Scientist: The target is the immunity protein Imm1 from Saccharopolyspora, or possibly one domain of it: MSIRAGWAVVGLDGSYQGLNTTLGTPEDVAGFVEQLSDPQADSARLVHNGRPLWDAETNFPDHGVFAAVVDGFGYLSYQDATRDKAYPEGDPASEGCEFDDDDFPPGSGLPVEQFTKTLVEFLHTADRPASVTWLDLYPETAGE

The starting minibinder is: SEEEKIEVREIGDLVIVEVTNPKDRKEIIRAIKRLLKDAGYKLQKVERSPDNKTIWIFALRRR

How does it sit?

Colleague: The structures and binding effects are all predictions and may be mistaken. The binder's third strand lies against target Arg45, Phe60, Asp100 and Asp101, and the preceding loop meets target Gln79 and Asp80. Its first helix forms salt bridges with target Glu98 and Asp100, while its fourth strand covers target Trp54 and Phe60.

Scientist: Could tyrosine in place of the binder's Lys45 boost affinity?

Colleague: Yes, it is predicted to, and this mutant becomes the working design. Lysine holds a positive charge beside target Arg45. Tyrosine keeps the contacts with target Arg45 and Phe60 and adds Phe66, so less repulsion and fuller packing may both help.

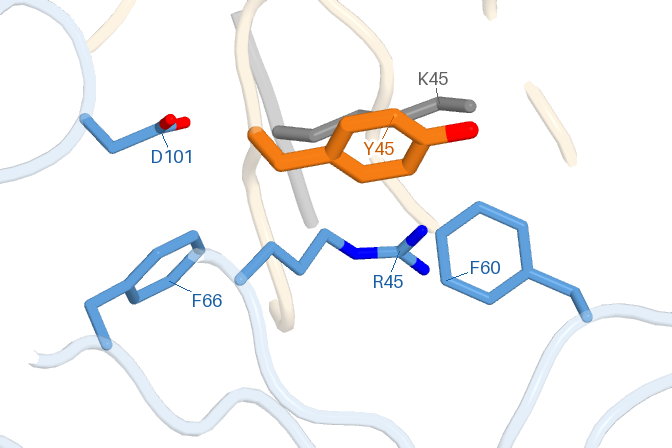
Tyrosine in place of Lys45, with the old side chain gray, the new one orange, and target Arg45, Phe60, Phe66 and Asp101 blue. In every panel, a dashed line is a polar contact in that particular model; the text counts only contacts that most of the models share.

Scientist: How do glutamine in place of Leu43 and tyrosine in place of Arg48 affect the bound state?

Colleague: It is predicted to be greatly destabilised, with no reliable pose. Leu43 ordinarily nestles among target Trp54, Asp62, His63 and Gln79, and Arg48 pairs with target Asp42 and Asp100. Either loss could matter.

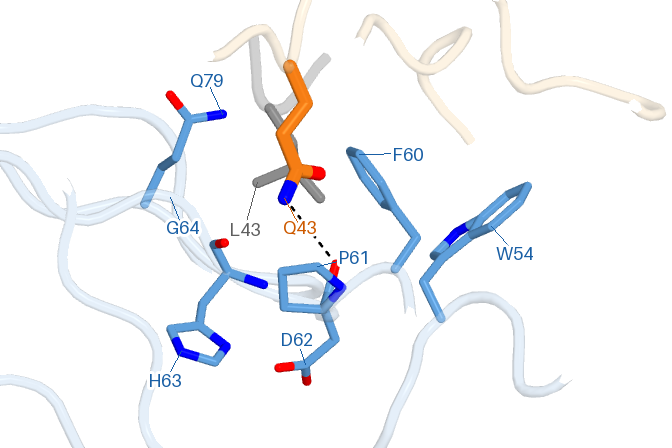
Glutamine in place of Leu43, with target Trp54, Asp62, His63 and Gln79.

Scientist: Would a mutant with phenylalanine in place of Leu43, arginine in place of Glu47 and threonine in place of Leu60 beat the working design?

Colleague: Probably not; it is expected to fall short. Phenylalanine leaves leucine's site for target Phe66 and Asp101, perhaps because it is too bulky. Threonine still touches target Trp54 and Phe60, and arginine finds no lasting partner.

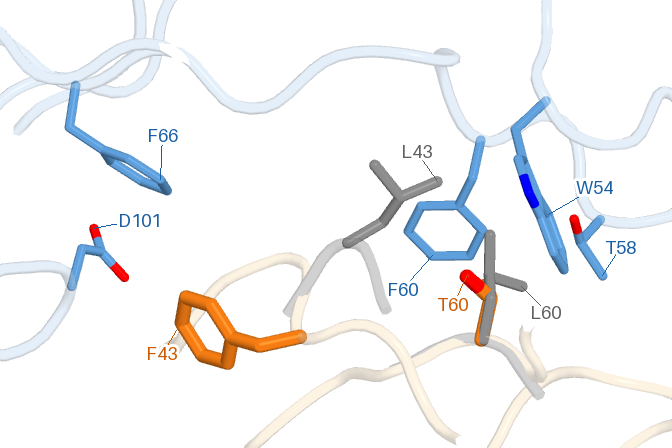
Phenylalanine and threonine in place of Leu43 and Leu60, with target Trp54, Phe60, Phe66 and Asp101.

Scientist: Could tyrosine in place of Asp13, arginine in place of Val46 and leucine in place of Glu47 strengthen binding?

Colleague: No, predicted binding drops sharply and the pose becomes uncertain. Of the three, only Val46 has substantial contacts, resting on target Asp100 with a backbone hydrogen bond to Asp101, so its replacement is the main suspect.

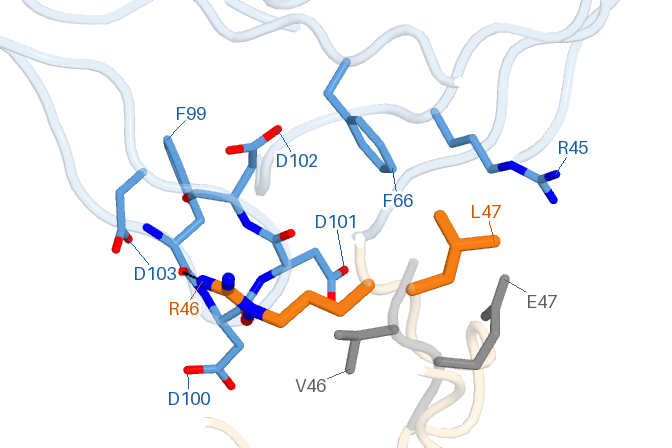
Arginine and leucine in place of Val46 and Glu47, with target Arg45, Asp100 and Asp101.

Scientist: What happens to the bound state with arginine in place of Lys33, glutamate in place of Tyr45 and serine in place of Pro50?

Colleague: The modelled complex is strongly destabilised. Glutamate gains a salt bridge to target Arg45 but gives up Phe60 and Phe66, while the new arginine approaches the like charge of target Lys85. Both may hurt. Serine, like proline, only grazes target Tyr16.

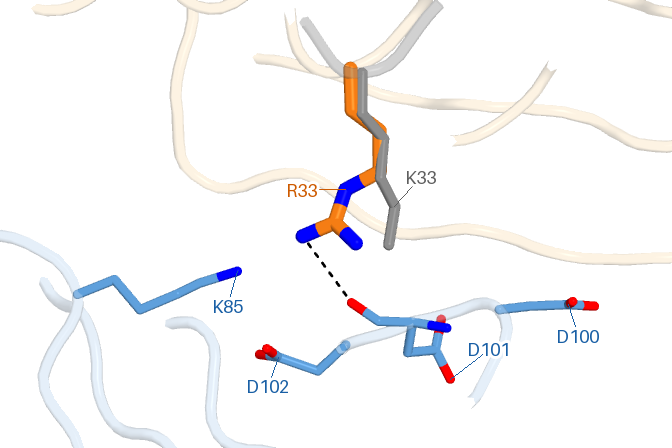
Arginine in place of Lys33, with target Lys85, Asp100 and Asp101.

Scientist: Would asparagine in place of Lys42 and alanine in place of Leu43 outdo the working design?

Colleague: Probably not; predicted binding is far weaker. Position 42 is peripheral either way. Alanine makes a backbone hydrogen bond to target Gln79 but seems too small to supply leucine's packing.

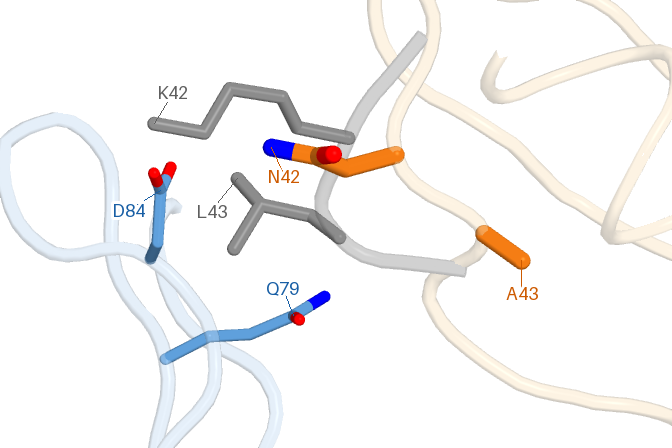
Asparagine and alanine in place of Lys42 and Leu43, with target Gln79 and Asp84.

Scientist: Could tryptophan in place of Tyr45, with isoleucine in place of both Val46 and Leu60, raise affinity?

Colleague: No, it is expected to stay about level, so the working design stands. Tryptophan reaches the same target Arg45, Phe60 and Phe66, and both isoleucines keep their predecessors' partners.

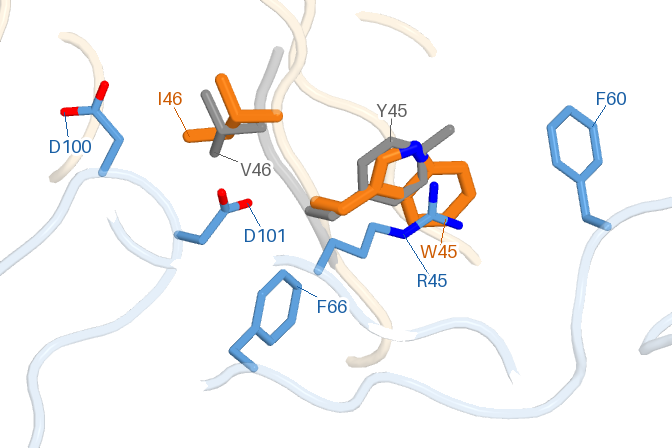
Tryptophan and isoleucine in place of Tyr45 and Val46, with target Arg45, Phe60, Phe66 and Asp101.

Scientist: How would you characterise the impact of histidine in place of Lys37 and valine in place of Leu60?

Colleague: The bound state is predicted to be stabilised, and both replacements carry forward. Valine keeps target Trp54 and Phe60, histidine merely brushes target Thr141, and binder Lys42 now leans on Trp54. These small changes don't clearly explain the gain.

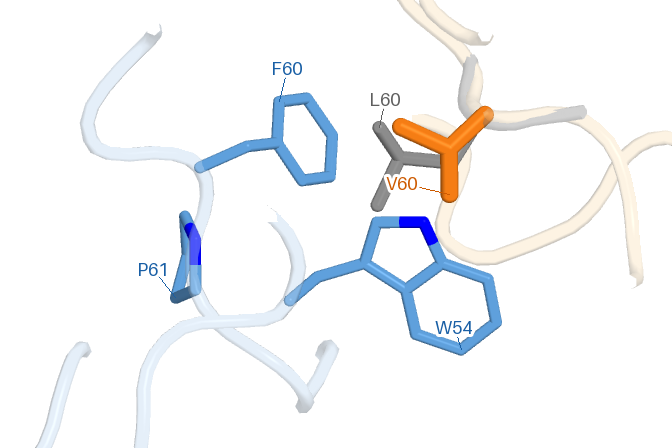
Valine in place of Leu60, with target Trp54, Phe60 and Pro61.

Scientist: If built, would a mutant with valine in place of Leu43 and glutamine in place of Tyr45 bind better?

Colleague: Probably not; it is computed to fall far short. Valine retains only the backbone hydrogen bond to target Gln79. Glutamine hydrogen-bonds to target Arg45 but loses Phe60 and Phe66, and the binder shifts.

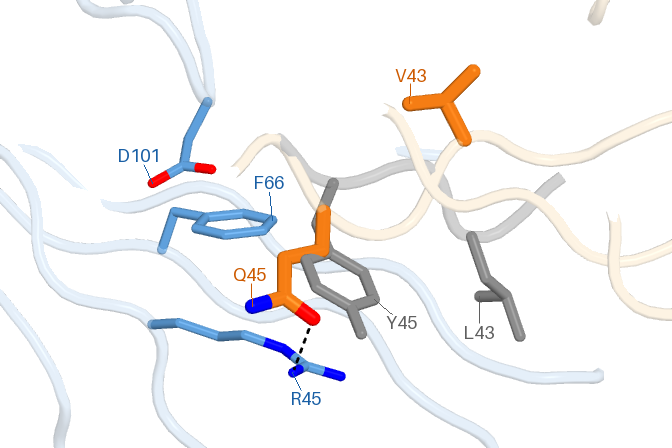
Valine and glutamine in place of Leu43 and Tyr45, with target Arg45, Phe66 and Asp101.

Scientist: Could tyrosine in place of Arg25, alanine in place of Glu27 and leucine in place of Lys42 boost binding?

Colleague: Yes, predicted binding improves, and all three join the working design. Leucine may suit target Trp54 better than lysine does, though hydrogen bonds to the target backbone at Asp80 and Ala81 disappear. Position 25 loses its salt bridge to target Asp100, and position 27 has no stable contact either way, so the cause is unclear.

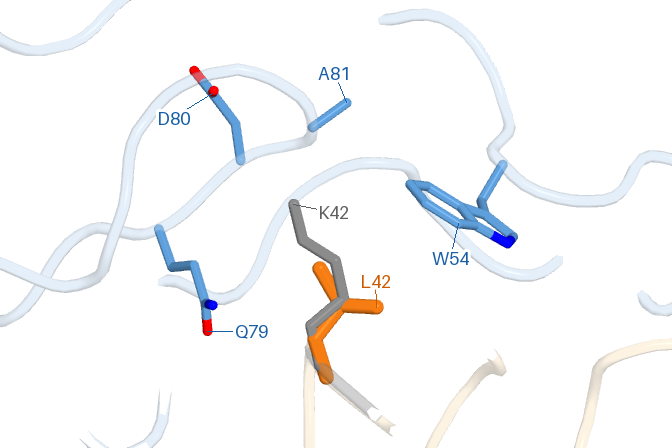
Leucine in place of Lys42, with target Trp54, Gln79, Asp80 and Ala81.

Scientist: What do tryptophan in place of Pro50 and proline in place of Ala59 do to the bound state?

Colleague: They are predicted to destabilise it severely, leaving no dependable pose. In the working design, Pro50 shares a backbone hydrogen bond with target Tyr16, which tryptophan may disturb. Ala59 has no regular target partner, but proline could disrupt its strand.

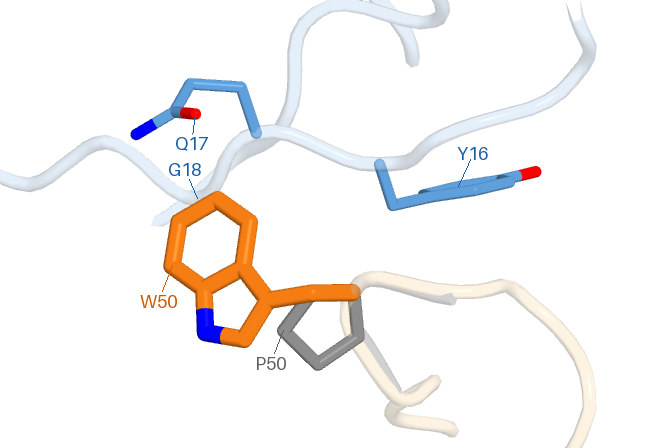
Tryptophan in place of Pro50, overlaid on the earlier pose, with target Tyr16, Gln17 and Gly18.

Scientist: Would valine in place of Pro50 and leucine in place of Asn52 beat the working design?

Colleague: Probably not; binding is expected to be much weaker. This loop loses its hold on target Tyr16 and asparagine's hydrogen bond to the backbone of target Gly14, and the binder moves.

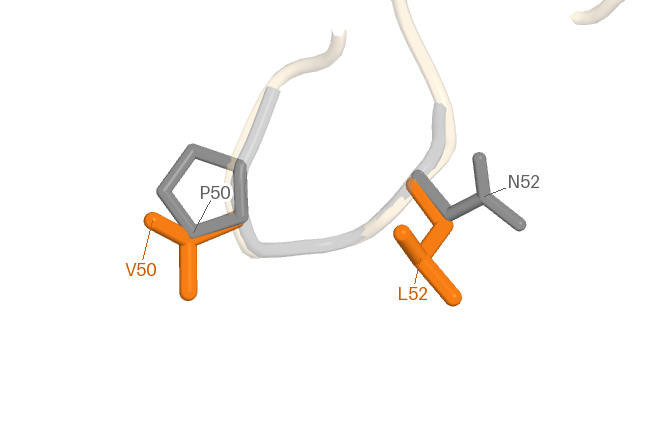
Valine and leucine in place of Pro50 and Asn52, with the old binder overlaid on the new pose.

Scientist: Could glycine in place of Leu43 and leucine in place of Val60 improve affinity?

Colleague: No, predicted affinity falls steeply. Position 60 still touches target Trp54 and Phe60, but glycine offers only a backbone hydrogen bond to target Gln79. The missing side chain is the likelier cause.

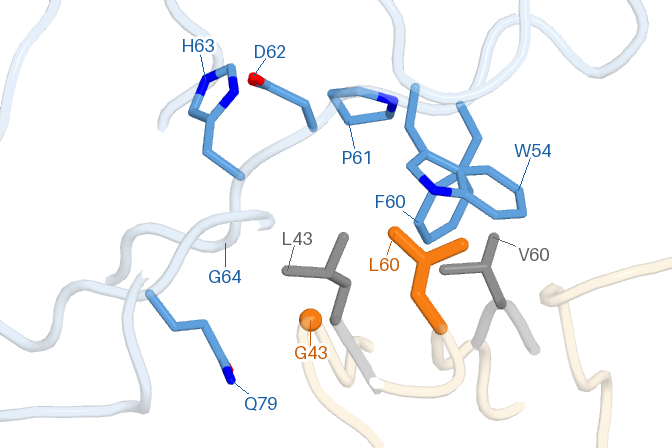
Glycine and leucine in place of Leu43 and Val60, with target Trp54, Phe60, His63 and Gln79.

Scientist: How does the bound state respond to glycine in place of both Leu43 and Asn52, plus glutamate in place of Pro50?

Colleague: It is modelled as much less stable. The packing at position 43 vanishes, as do the hydrogen bonds to target Tyr16 and Gly14, apparently loosening two anchors together.

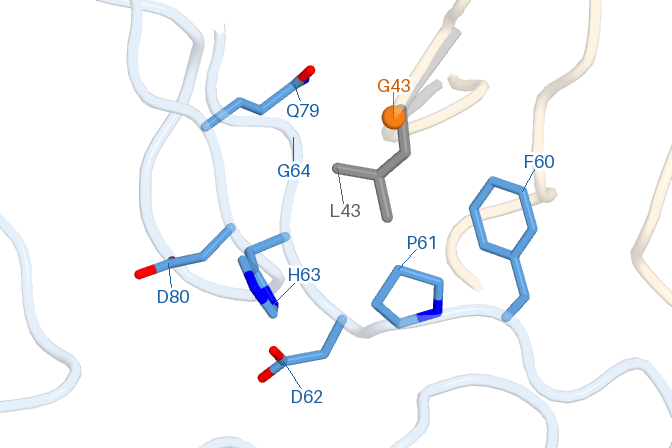
Glycine in place of Leu43, with target Phe60, Asp62, His63 and Gln79.

Scientist: Would leucine in place of both Ile11 and Tyr45 surpass the working design?

Colleague: Probably not; the prediction puts it far behind. Position 11 lets go of target Thr58, position 45 keeps target Arg45 but neither Phe60 nor Phe66, and the pose changes.

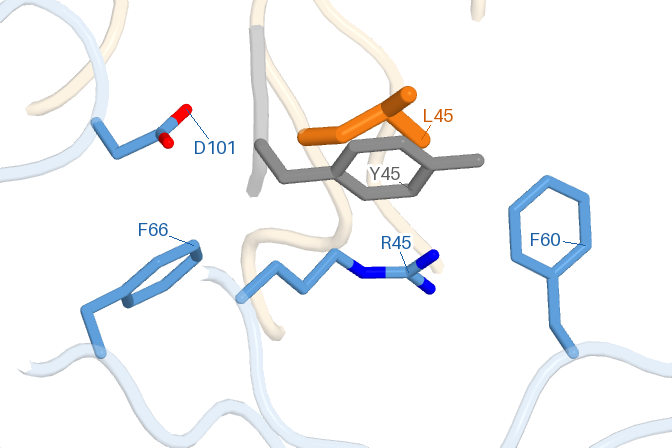
Leucine in place of Tyr45, with target Arg45, Phe60 and Phe66.

Scientist: Could phenylalanine in place of Tyr45 boost binding?

Colleague: No, removing just the hydroxyl greatly reduces predicted binding. The ring loses target Phe66, the binder shifts, and its Leu43 parts from target Trp54 and Phe60. Tyrosine and tryptophan both reach Phe66, so their greater length or polar groups may matter, although neither shows a hydrogen bond to the target.

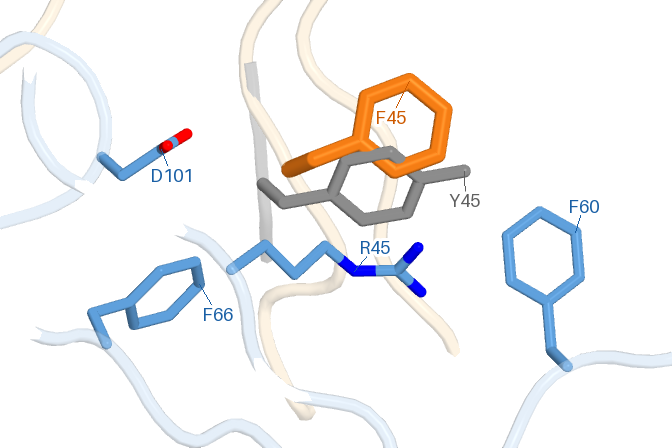
Phenylalanine in place of Tyr45, with target Arg45, Phe60 and Phe66.

Scientist: Which design comes out best overall?

Colleague: The one carrying Tyr25, Ala27, His37, Leu42, Tyr45 and Val60, predicted to bind far better than the start: SEEEKIEVREIGDLVIVEVTNPKDYKAIIRAIKRLLHDAGYLLQYVERSPDNKTIWIFAVRRR

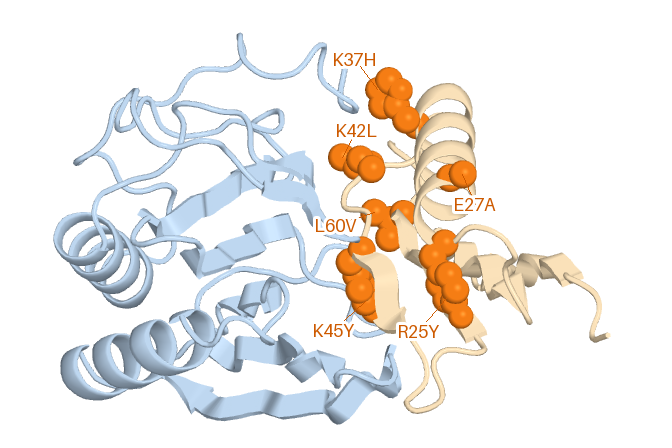
The final complex, with the target pale blue, the binder pale orange and the changed side chains as orange spheres.

Scientist: What does this target want from a binder?

Colleague: The predictions favor leucine at binder position 43, fitted among target Trp54, Phe60, His63 and Gln79, and tyrosine or perhaps tryptophan at 45, spanning target Arg45, Phe60 and Phe66. They favor keeping binder Pro50 and Asn52 against target Tyr16 and Gly14, valine or isoleucine at 46, and positive residues such as Lys26, Arg30 and Arg48 facing target Glu98, Asp100 and Asp103. Nonpolar Leu42 and Val60 appear to suit target Trp54, though neither is assessed alone. The predictions argue against smaller, polar or aromatic residues at 43, anything at 45 that misses target Phe66, and, more tentatively, proline within the binder's fourth strand.